# Side-chain requirements of a minibinder against a HicB family antitoxin

A helical tyrosine lay beside an accessible β-strand at the binding site of the target, a bacterial HicB family antitoxin. Aspartates and glutamates lined much of the surrounding surface.

Target sequence: MNTLTYKGYQGRFDYDSEADIFHGEILHLNDVVTFQGRSIDELKQALADSVEDYLELCAEVGKEPEKPFSGRFNLRISPALHQQIAKKAADAGVSINYWISDTLAHAIQ

Starting binder sequence: DEVERRIDEFAREMADLGFRVRDYERDGGPSLHIVRDPNPPPGLDEEEYAEILRVAREEARELIRALALERRQ

Predicted structure:
């Protein structure tokens, strides 16, 4: 609801009554990226500045910047399950990635 | 000062756990970033890192609040 976006990063914010300032955090990351402001205009600028600083920090430490919900993640499964999935995908004429994605979409329903 | 010393201590503790903490300040106020070091110390799995970061997020918010209060004085 109270969200702003910059370069694909979504920031949420709320009012911090103790500090009398809006406190913002970027959503859906493991890394912690924060920003603050006293108005919507300040929050927009703070978000942009904070994202740029985050990208710079990642470059400095040699880390790939995280992206919210890229659609990519690492999965570890047993070798036996891997083989079964490969066979299922081959029988269906689709990639392993597609077969898993379709199956997961049905399971979430 | 006292809040800056707390931030330095927090950053050192997080570095021992494989995280880099960066503070910076803009016109809108102080800010903290916590990123995972690409070459972390061994011995922790992904669940342990996620829990450490979850707890650290709350501490970072308290430090940011303390900085914001200090800057208003």

In the starting design, the binder's second strand paired with the target around V32 and T34. Its first strand lay against the target helix bearing Y54, and its second helix crossed the target's sheet and neighbouring loops. All structures were computed, and each change in binding reflects how a structure prediction model scored that variant's interface, with nothing measured. Each design was made from the best one so far, called the incumbent, and substitutions always refer to the binder.

## 1. S31Y/V35W/R36Q/L53N

S31Y/V35W/R36Q/L53N was predicted to weaken binding greatly, and the start remained the incumbent. On the second strand, Y31 gained packing against target F35, A46, D49 and S50, but W35 lost valine's contact with target Y54. Q36 kept the backbone hydrogen bond to target D31, while helical N53 traded packing on target N30 and V32 for a bond to the N30 backbone. Binder R20 also lost its contacts, so the cost could not be assigned to one position.

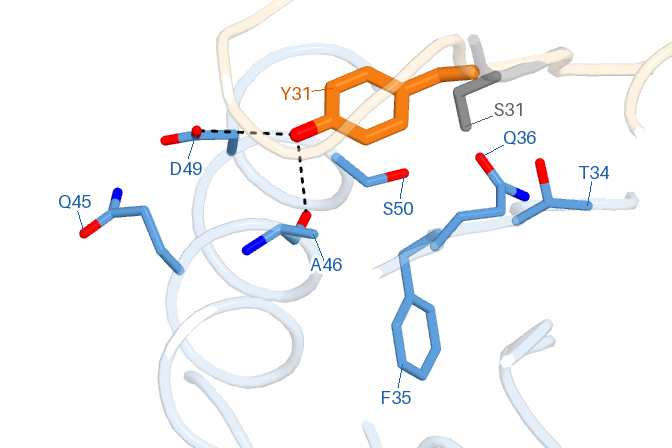
S31Y, with the old side chain gray, the new one orange and target residues, including F35, A46, D49 and S50, blue. In every panel, a dashed line is a polar contact in that particular model; the text follows the consensus of the predictions, so the two can differ.

## 2. G28S

G28S was superior by the score and became the incumbent. The loop glycine had only grazed the target, whereas serine hydrogen-bonded to the backbone of target Q36 and rested against E42. Nearby, binder R26 gained a hydrogen bond to target S50 and a salt bridge with D53, interactions that binder H33 and R22, respectively, gave up. The small polar side chain may have helped both by anchoring the loop and by repositioning the adjacent strand.

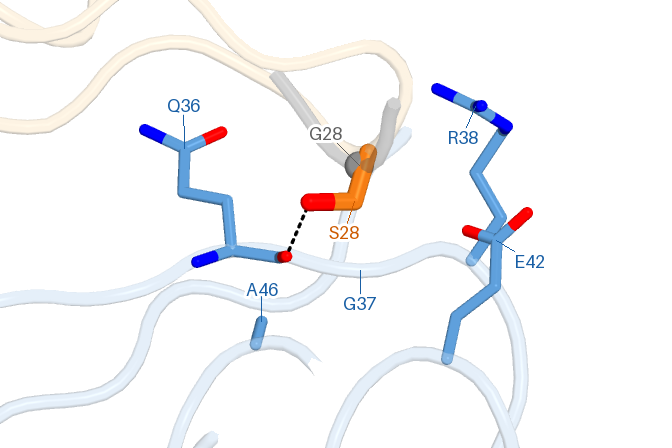
G28S beside target Q36, G37, R38 and E42.

## 3. R20F/D27E/I64L/L69I

R20F/D27E/I64L/L69I was predicted to strengthen binding, and all four substitutions were carried forward with S28. On the first strand, F20 retained contact with target V61, plausibly a better partner for a nonpolar ring than for arginine. Loop residue E27 lost a backbone hydrogen bond to target R38. In the helix, L64 kept target T34 but left H23 and Q36, while I69 reached target E18 as well as A19. Binder R72 gained a bond to the target E18 backbone. No substitution could be credited individually.

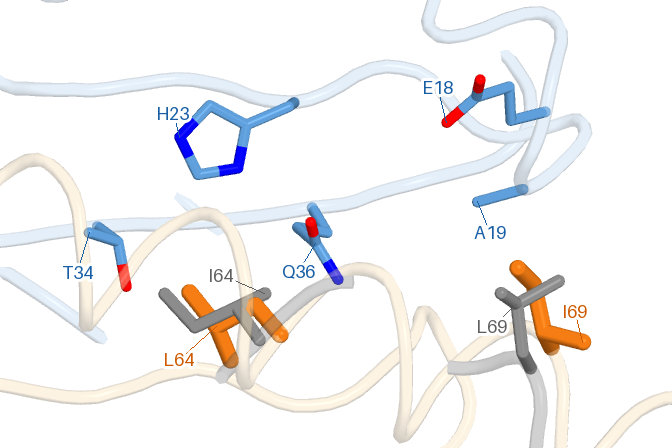
I64L and L69I with target E18, A19, H23, T34 and Q36.

## 4. R36P

R36P left predicted binding essentially unchanged and was not adopted. At the end of the second strand, a backbone hydrogen bond to target D31 gave way to packing against target K63, and binder P30 lost its backbone bond to target Q36. Proline has no amide hydrogen to donate, but this end of the pairing apparently tolerated it.

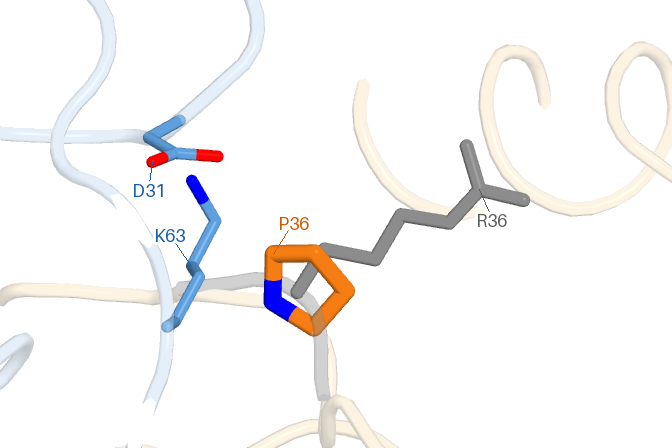
R36P near target D31 and K63.

## 5. S28N/I34F/V35D/P38E

By the score, S28N/I34F/V35D/P38E was far inferior to the incumbent. D35 formed a salt bridge with target K63, but lost Y54 and L57 and placed its charge near target D31. In the loops, E38 lost proline's packing on target V61 and K63, and N28 moved from target Q36 and E42 to Q45. F34 preserved the pairing with target V32. Introducing two carboxylates at a largely nonpolar patch was a likely cause.

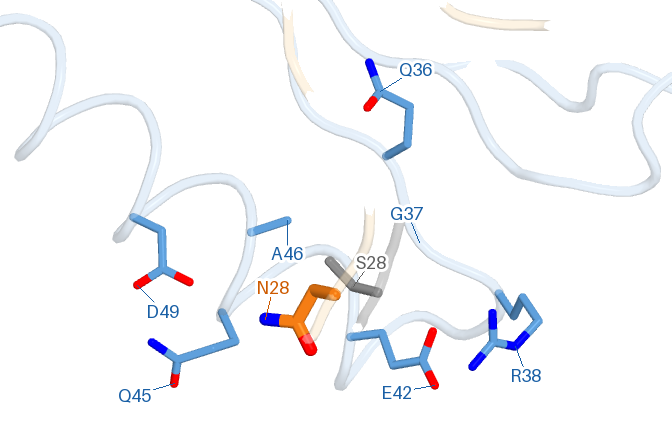
S28N among target Q36, E42, Q45 and A46.

## 6. R26Y/E27S/L32Y/L64Y

R26Y/E27S/L32Y/L64Y scored about level with the incumbent, which was retained. On the first strand, Y26 kept contact with target D49 and replaced the salt bridge to D53 with a hydrogen bond. On the second, Y32 added packing on target H23 and T34 and further backbone bonding to T34. Neither S27 nor Y64 held a steady contact, the latter losing target T34. Gains and losses may have cancelled.

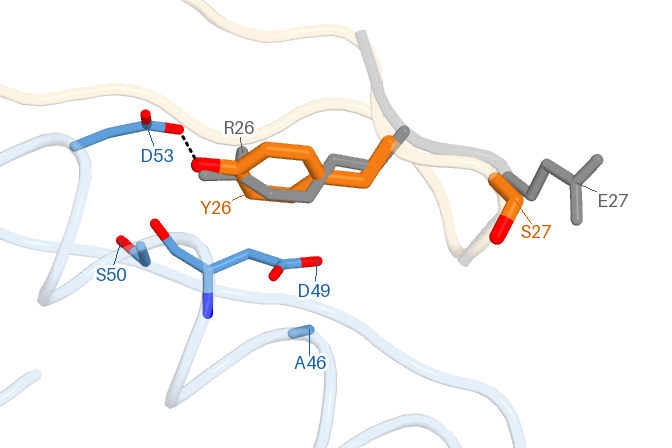
R26Y and E27S with target A46, D49, S50 and D53.

## 7. R26E/R57Q/R61A/R72A

Replacing four arginines in R26E/R57Q/R61A/R72A was predicted to weaken binding severely. E26 lost the salt bridge to target D53 and brought a like charge near D49. Along the helix, Q57 lost the bridge to target E25, A61 those to target D14 and D16, and A72 the bond to the target E18 backbone. Removing so much positive charge probably spoiled the match to this acidic surface, although the arginines need not have mattered equally.

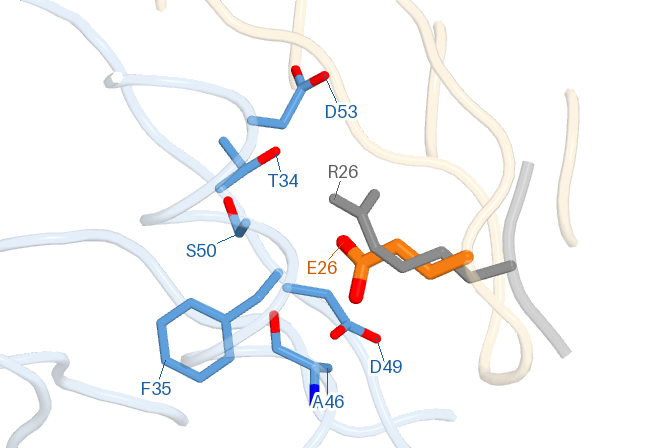
R26E facing target A46, D49, S50 and D53.

## 8. E27P/H33T/D37V/R72A

With E27P/H33T/D37V/R72A the score hardly moved, and the incumbent stood. On the second strand, H33 had touched target V33, S50, D53 and Y54, whereas the smaller threonine touched only L57. A72 lost the bond to the target E18 backbone, and loop residues P27 and V37 made no lasting contact. The contacts did not explain why these losses cost so little.

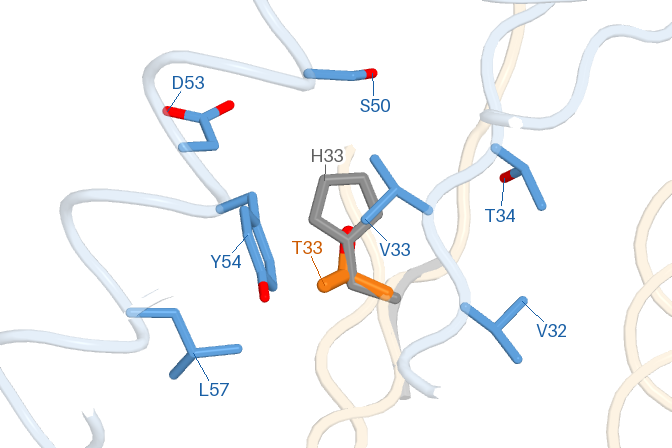
H33T with target V33, S50, D53, Y54 and L57.

## 9. R26Y/S28M/R57D/R61K

R26Y/S28M/R57D/R61K proved markedly inferior by the score. D57 set a negative charge beside target E25, where arginine had formed a salt bridge. K61, although positive, did not retain the bridges to target D14 and D16. Y26 lost the polar contacts with the target helix, and M28 kept target E42 but lost the bond to Q36. Charge reversal at position 57 was a plausible contributor, though it was not isolated.

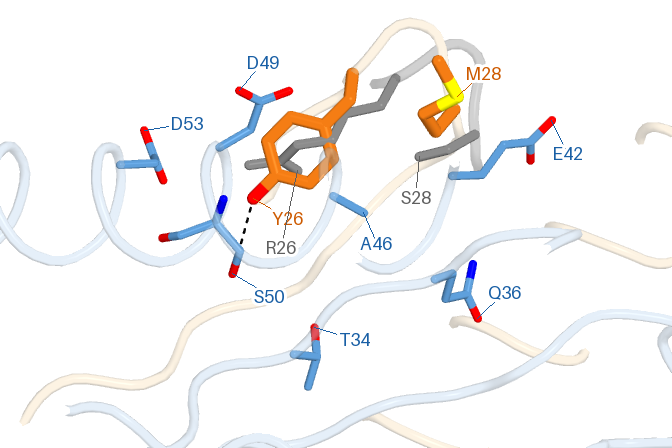
S28M and R26Y with target Q36, E42, A46, D49 and D53.

## 10. E27D/V35F/R57F/L64H

For E27D/V35F/R57F/L64H, the prediction was much weaker binding. F35 reached target V61 but lost Y54. F57 still lay against target E25 and V32, without arginine's salt bridge or its bond to the target N30 backbone. H64 gained hydrogen bonds to target H23, T34 and Q36, and D27 had no stable partner. The new polar contacts apparently could not offset the losses.

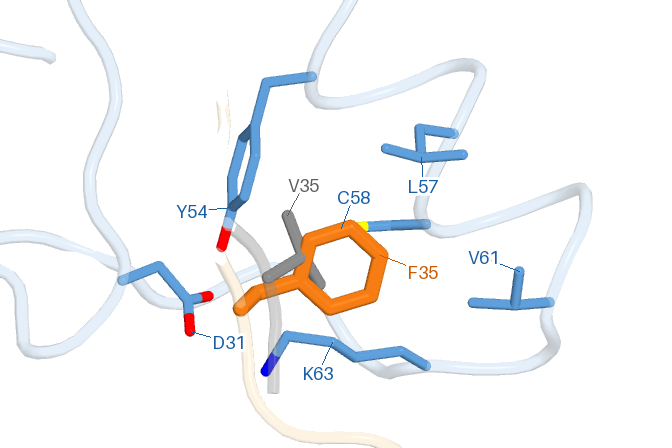
V35F among target D31, Y54, L57, V61 and K63.

## 11. R61Q

R61Q alone was comparable to the incumbent by the score and was not kept. Glutamine stayed against target H23 while giving up the salt bridges to D14 and D16. Those bridges therefore seemed dispensable, perhaps because surface ion pairs often gain little over the same charges solvated by water.

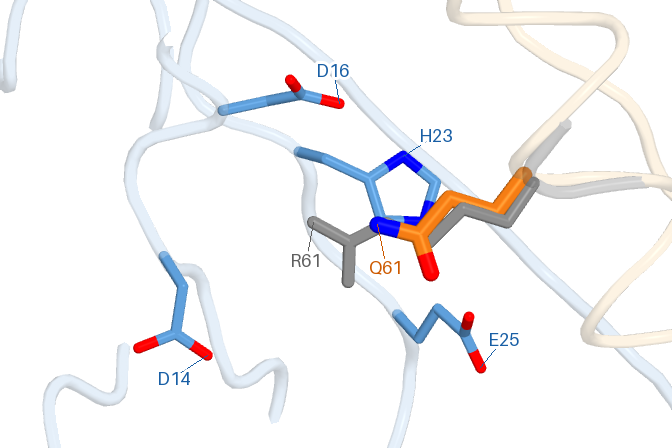
R61Q beside target D14, D16, H23 and E25.

## 12. F20E/R61L/L64E/R72M

F20E/R61L/L64E/R72M was predicted to weaken binding. E20 still touched target V61, E64 added hydrogen bonds to target H23 and T34, and M72 exchanged its bond to target E18 for packing on A19 and D20. L61 lost its salt bridges and scarcely reached the target. Since R61Q had shed the same bridges without penalty, the overall shift toward negative charge was a more plausible explanation.

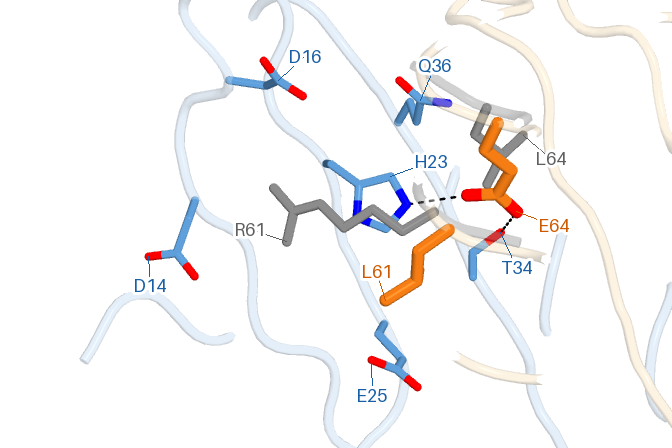
R61L and L64E with target D14, D16, H23 and T34.

## 13. R65H

R65H made no appreciable difference to predicted binding, leaving the incumbent in place. At this helical position, histidine replaced the salt bridges to target D16 and E18 with hydrogen bonds and stayed packed against E18. A polar partner appeared sufficient for these carboxylates.

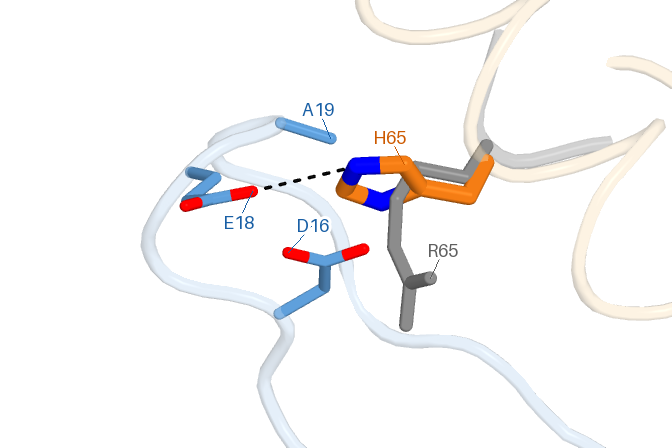
R65H near target D16, E18 and A19.

## 14. E27G/S28V/A68P/R72A

The design E27G/S28V/A68P/R72A was inferior by the score. V28 kept contact with target E42 but, lacking a hydroxyl, lost the bond to the Q36 backbone. G27, P68 and A72 made no persistent contact, and binder I69 lost target E18. R72A had been tolerated in design 8, so suspicion fell on the altered loop and on proline within the helix, where alanine had only brushed target A19.

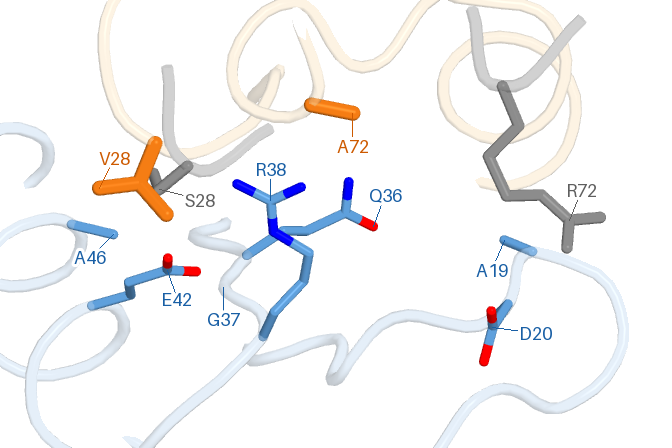
S28V and R72A with target A19, D20, Q36 and E42.

## 15. R22Y/S28N/I34A/I69L

R22Y/S28N/I34A/I69L was predicted to weaken binding substantially. On the first strand, Y22 kept target L57 but lost the salt bridge to E60. N28 touched target E42 and A46 without bonding to Q36, and L69 retained only target A19. A34 remained paired with target V32, yet binder R57 lost its bridge to target E25. The smaller side chain at 34 may have let the helix shift, but the effects could not be separated.

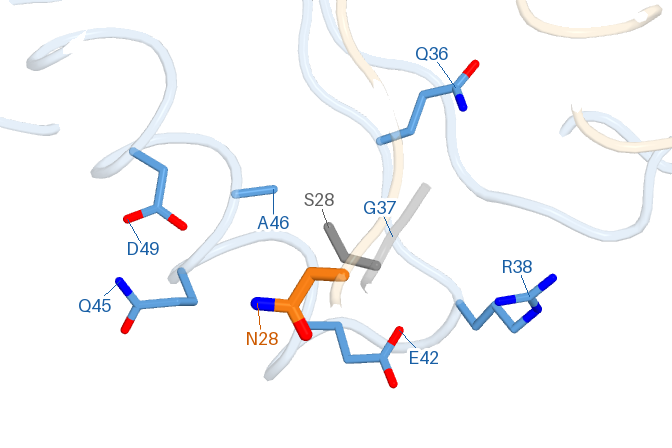
S28N with target Q36, E42, A46 and D49.

## 16. V35F

On its own, V35F was inferior to the incumbent by the score. As in design 10, phenylalanine gained target V61 and lost Y54. Binder R36 also lost its backbone bond to target D31, and binder R22 its bridge to target E60. The ring was probably too bulky to sit where valine had, a reading consistent with tryptophan's loss of target Y54 in design 1.

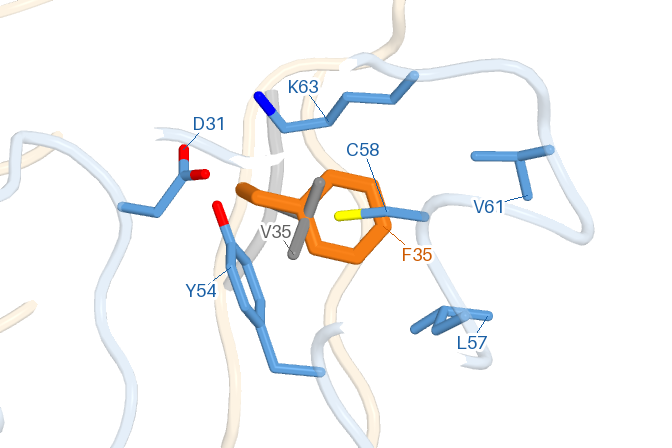
V35F beside target Y54, L57, C58, V61 and K63.

## 17. R26L/S28T/G29S/I34Y

The score rated R26L/S28T/G29S/I34Y as greatly inferior. L26 lay against target A46 and D49 without arginine's hydrogen bonds or its bridge to D53. T28 shifted to target Q45, while S29 took over the bond to the target Q36 backbone. Y34 stayed paired with target V32. Lost polar contacts at 26, a displaced loop or added bulk at 34 could each have contributed.

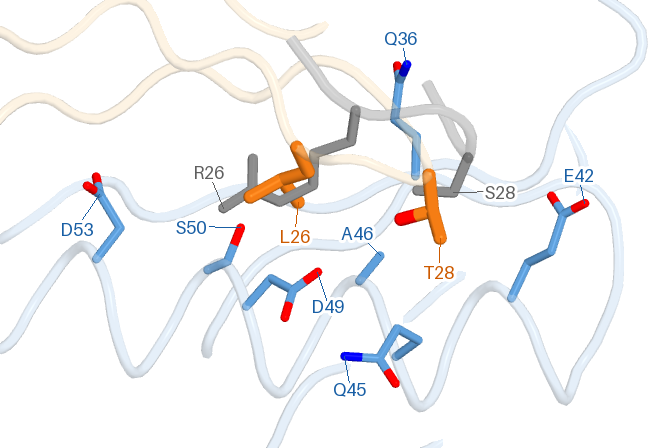
S28T and R26L with target Q36, Q45, A46, D49 and D53.

## 18. L32I

L32I was roughly neutral for predicted binding and was not adopted. Isoleucine preserved the strand's backbone hydrogen bond to target T34. Binder S28 moved from target Q36 and E42 to Q45, A46 and a hydrogen bond with D49, suggesting that serine had more than one acceptable placement.

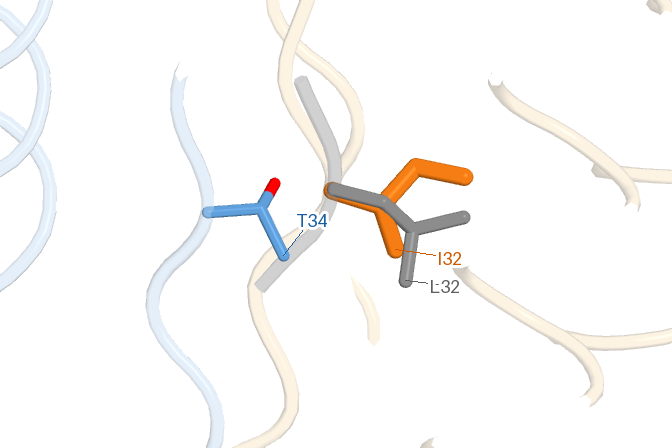
L32I opposite target T34.

## The final design and the preferences of the site

Design 3 was the best overall, differing from the start by R20F/D27E/G28S/I64L/L69I. It was far superior to the start by the score, and its interface was predicted with confidence.

Final binder sequence: DEVERRIDEFAREMADLGFFVRDYERESGPSLHIVRDPNPPPGLDEEEYAEILRVAREEARELLRALAIERRQ

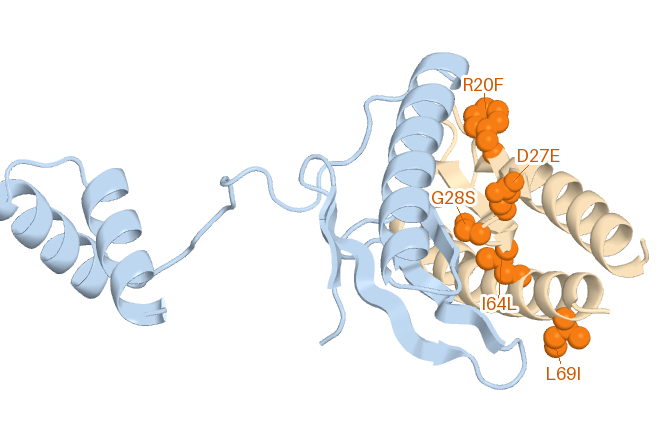
The whole final complex, with the target pale blue, the binder pale orange and side chains that differ from the start as orange spheres.

The predictions favored a binder strand paired through positions 32 and 34 with target T34 and V32, followed by a compact nonpolar valine at 35 against target Y54 and L57. They also favored a small hydrogen-bonding serine at 28, the only substitution to improve the score alone. Replacements of binder S28 or I34 appeared only in inferior designs, though always alongside other changes.

Around this core, the predictions favored positive charge, notably binder R57 opposite target E25, again on evidence from combined substitutions. Binder R22 bridged to target E60, and position 26 fared best when it bonded to target D53. Neutral polar residues sufficed at 61 and 65, while 32, 33, 36 and 72 tolerated some change. Nonpolar F20, L64 and I69 were supported only as a group with E27. The features to avoid, by these predictions, were aromatic bulk or negative charge at 35, acidic side chains facing target carboxylates, and the removal of several arginines at once.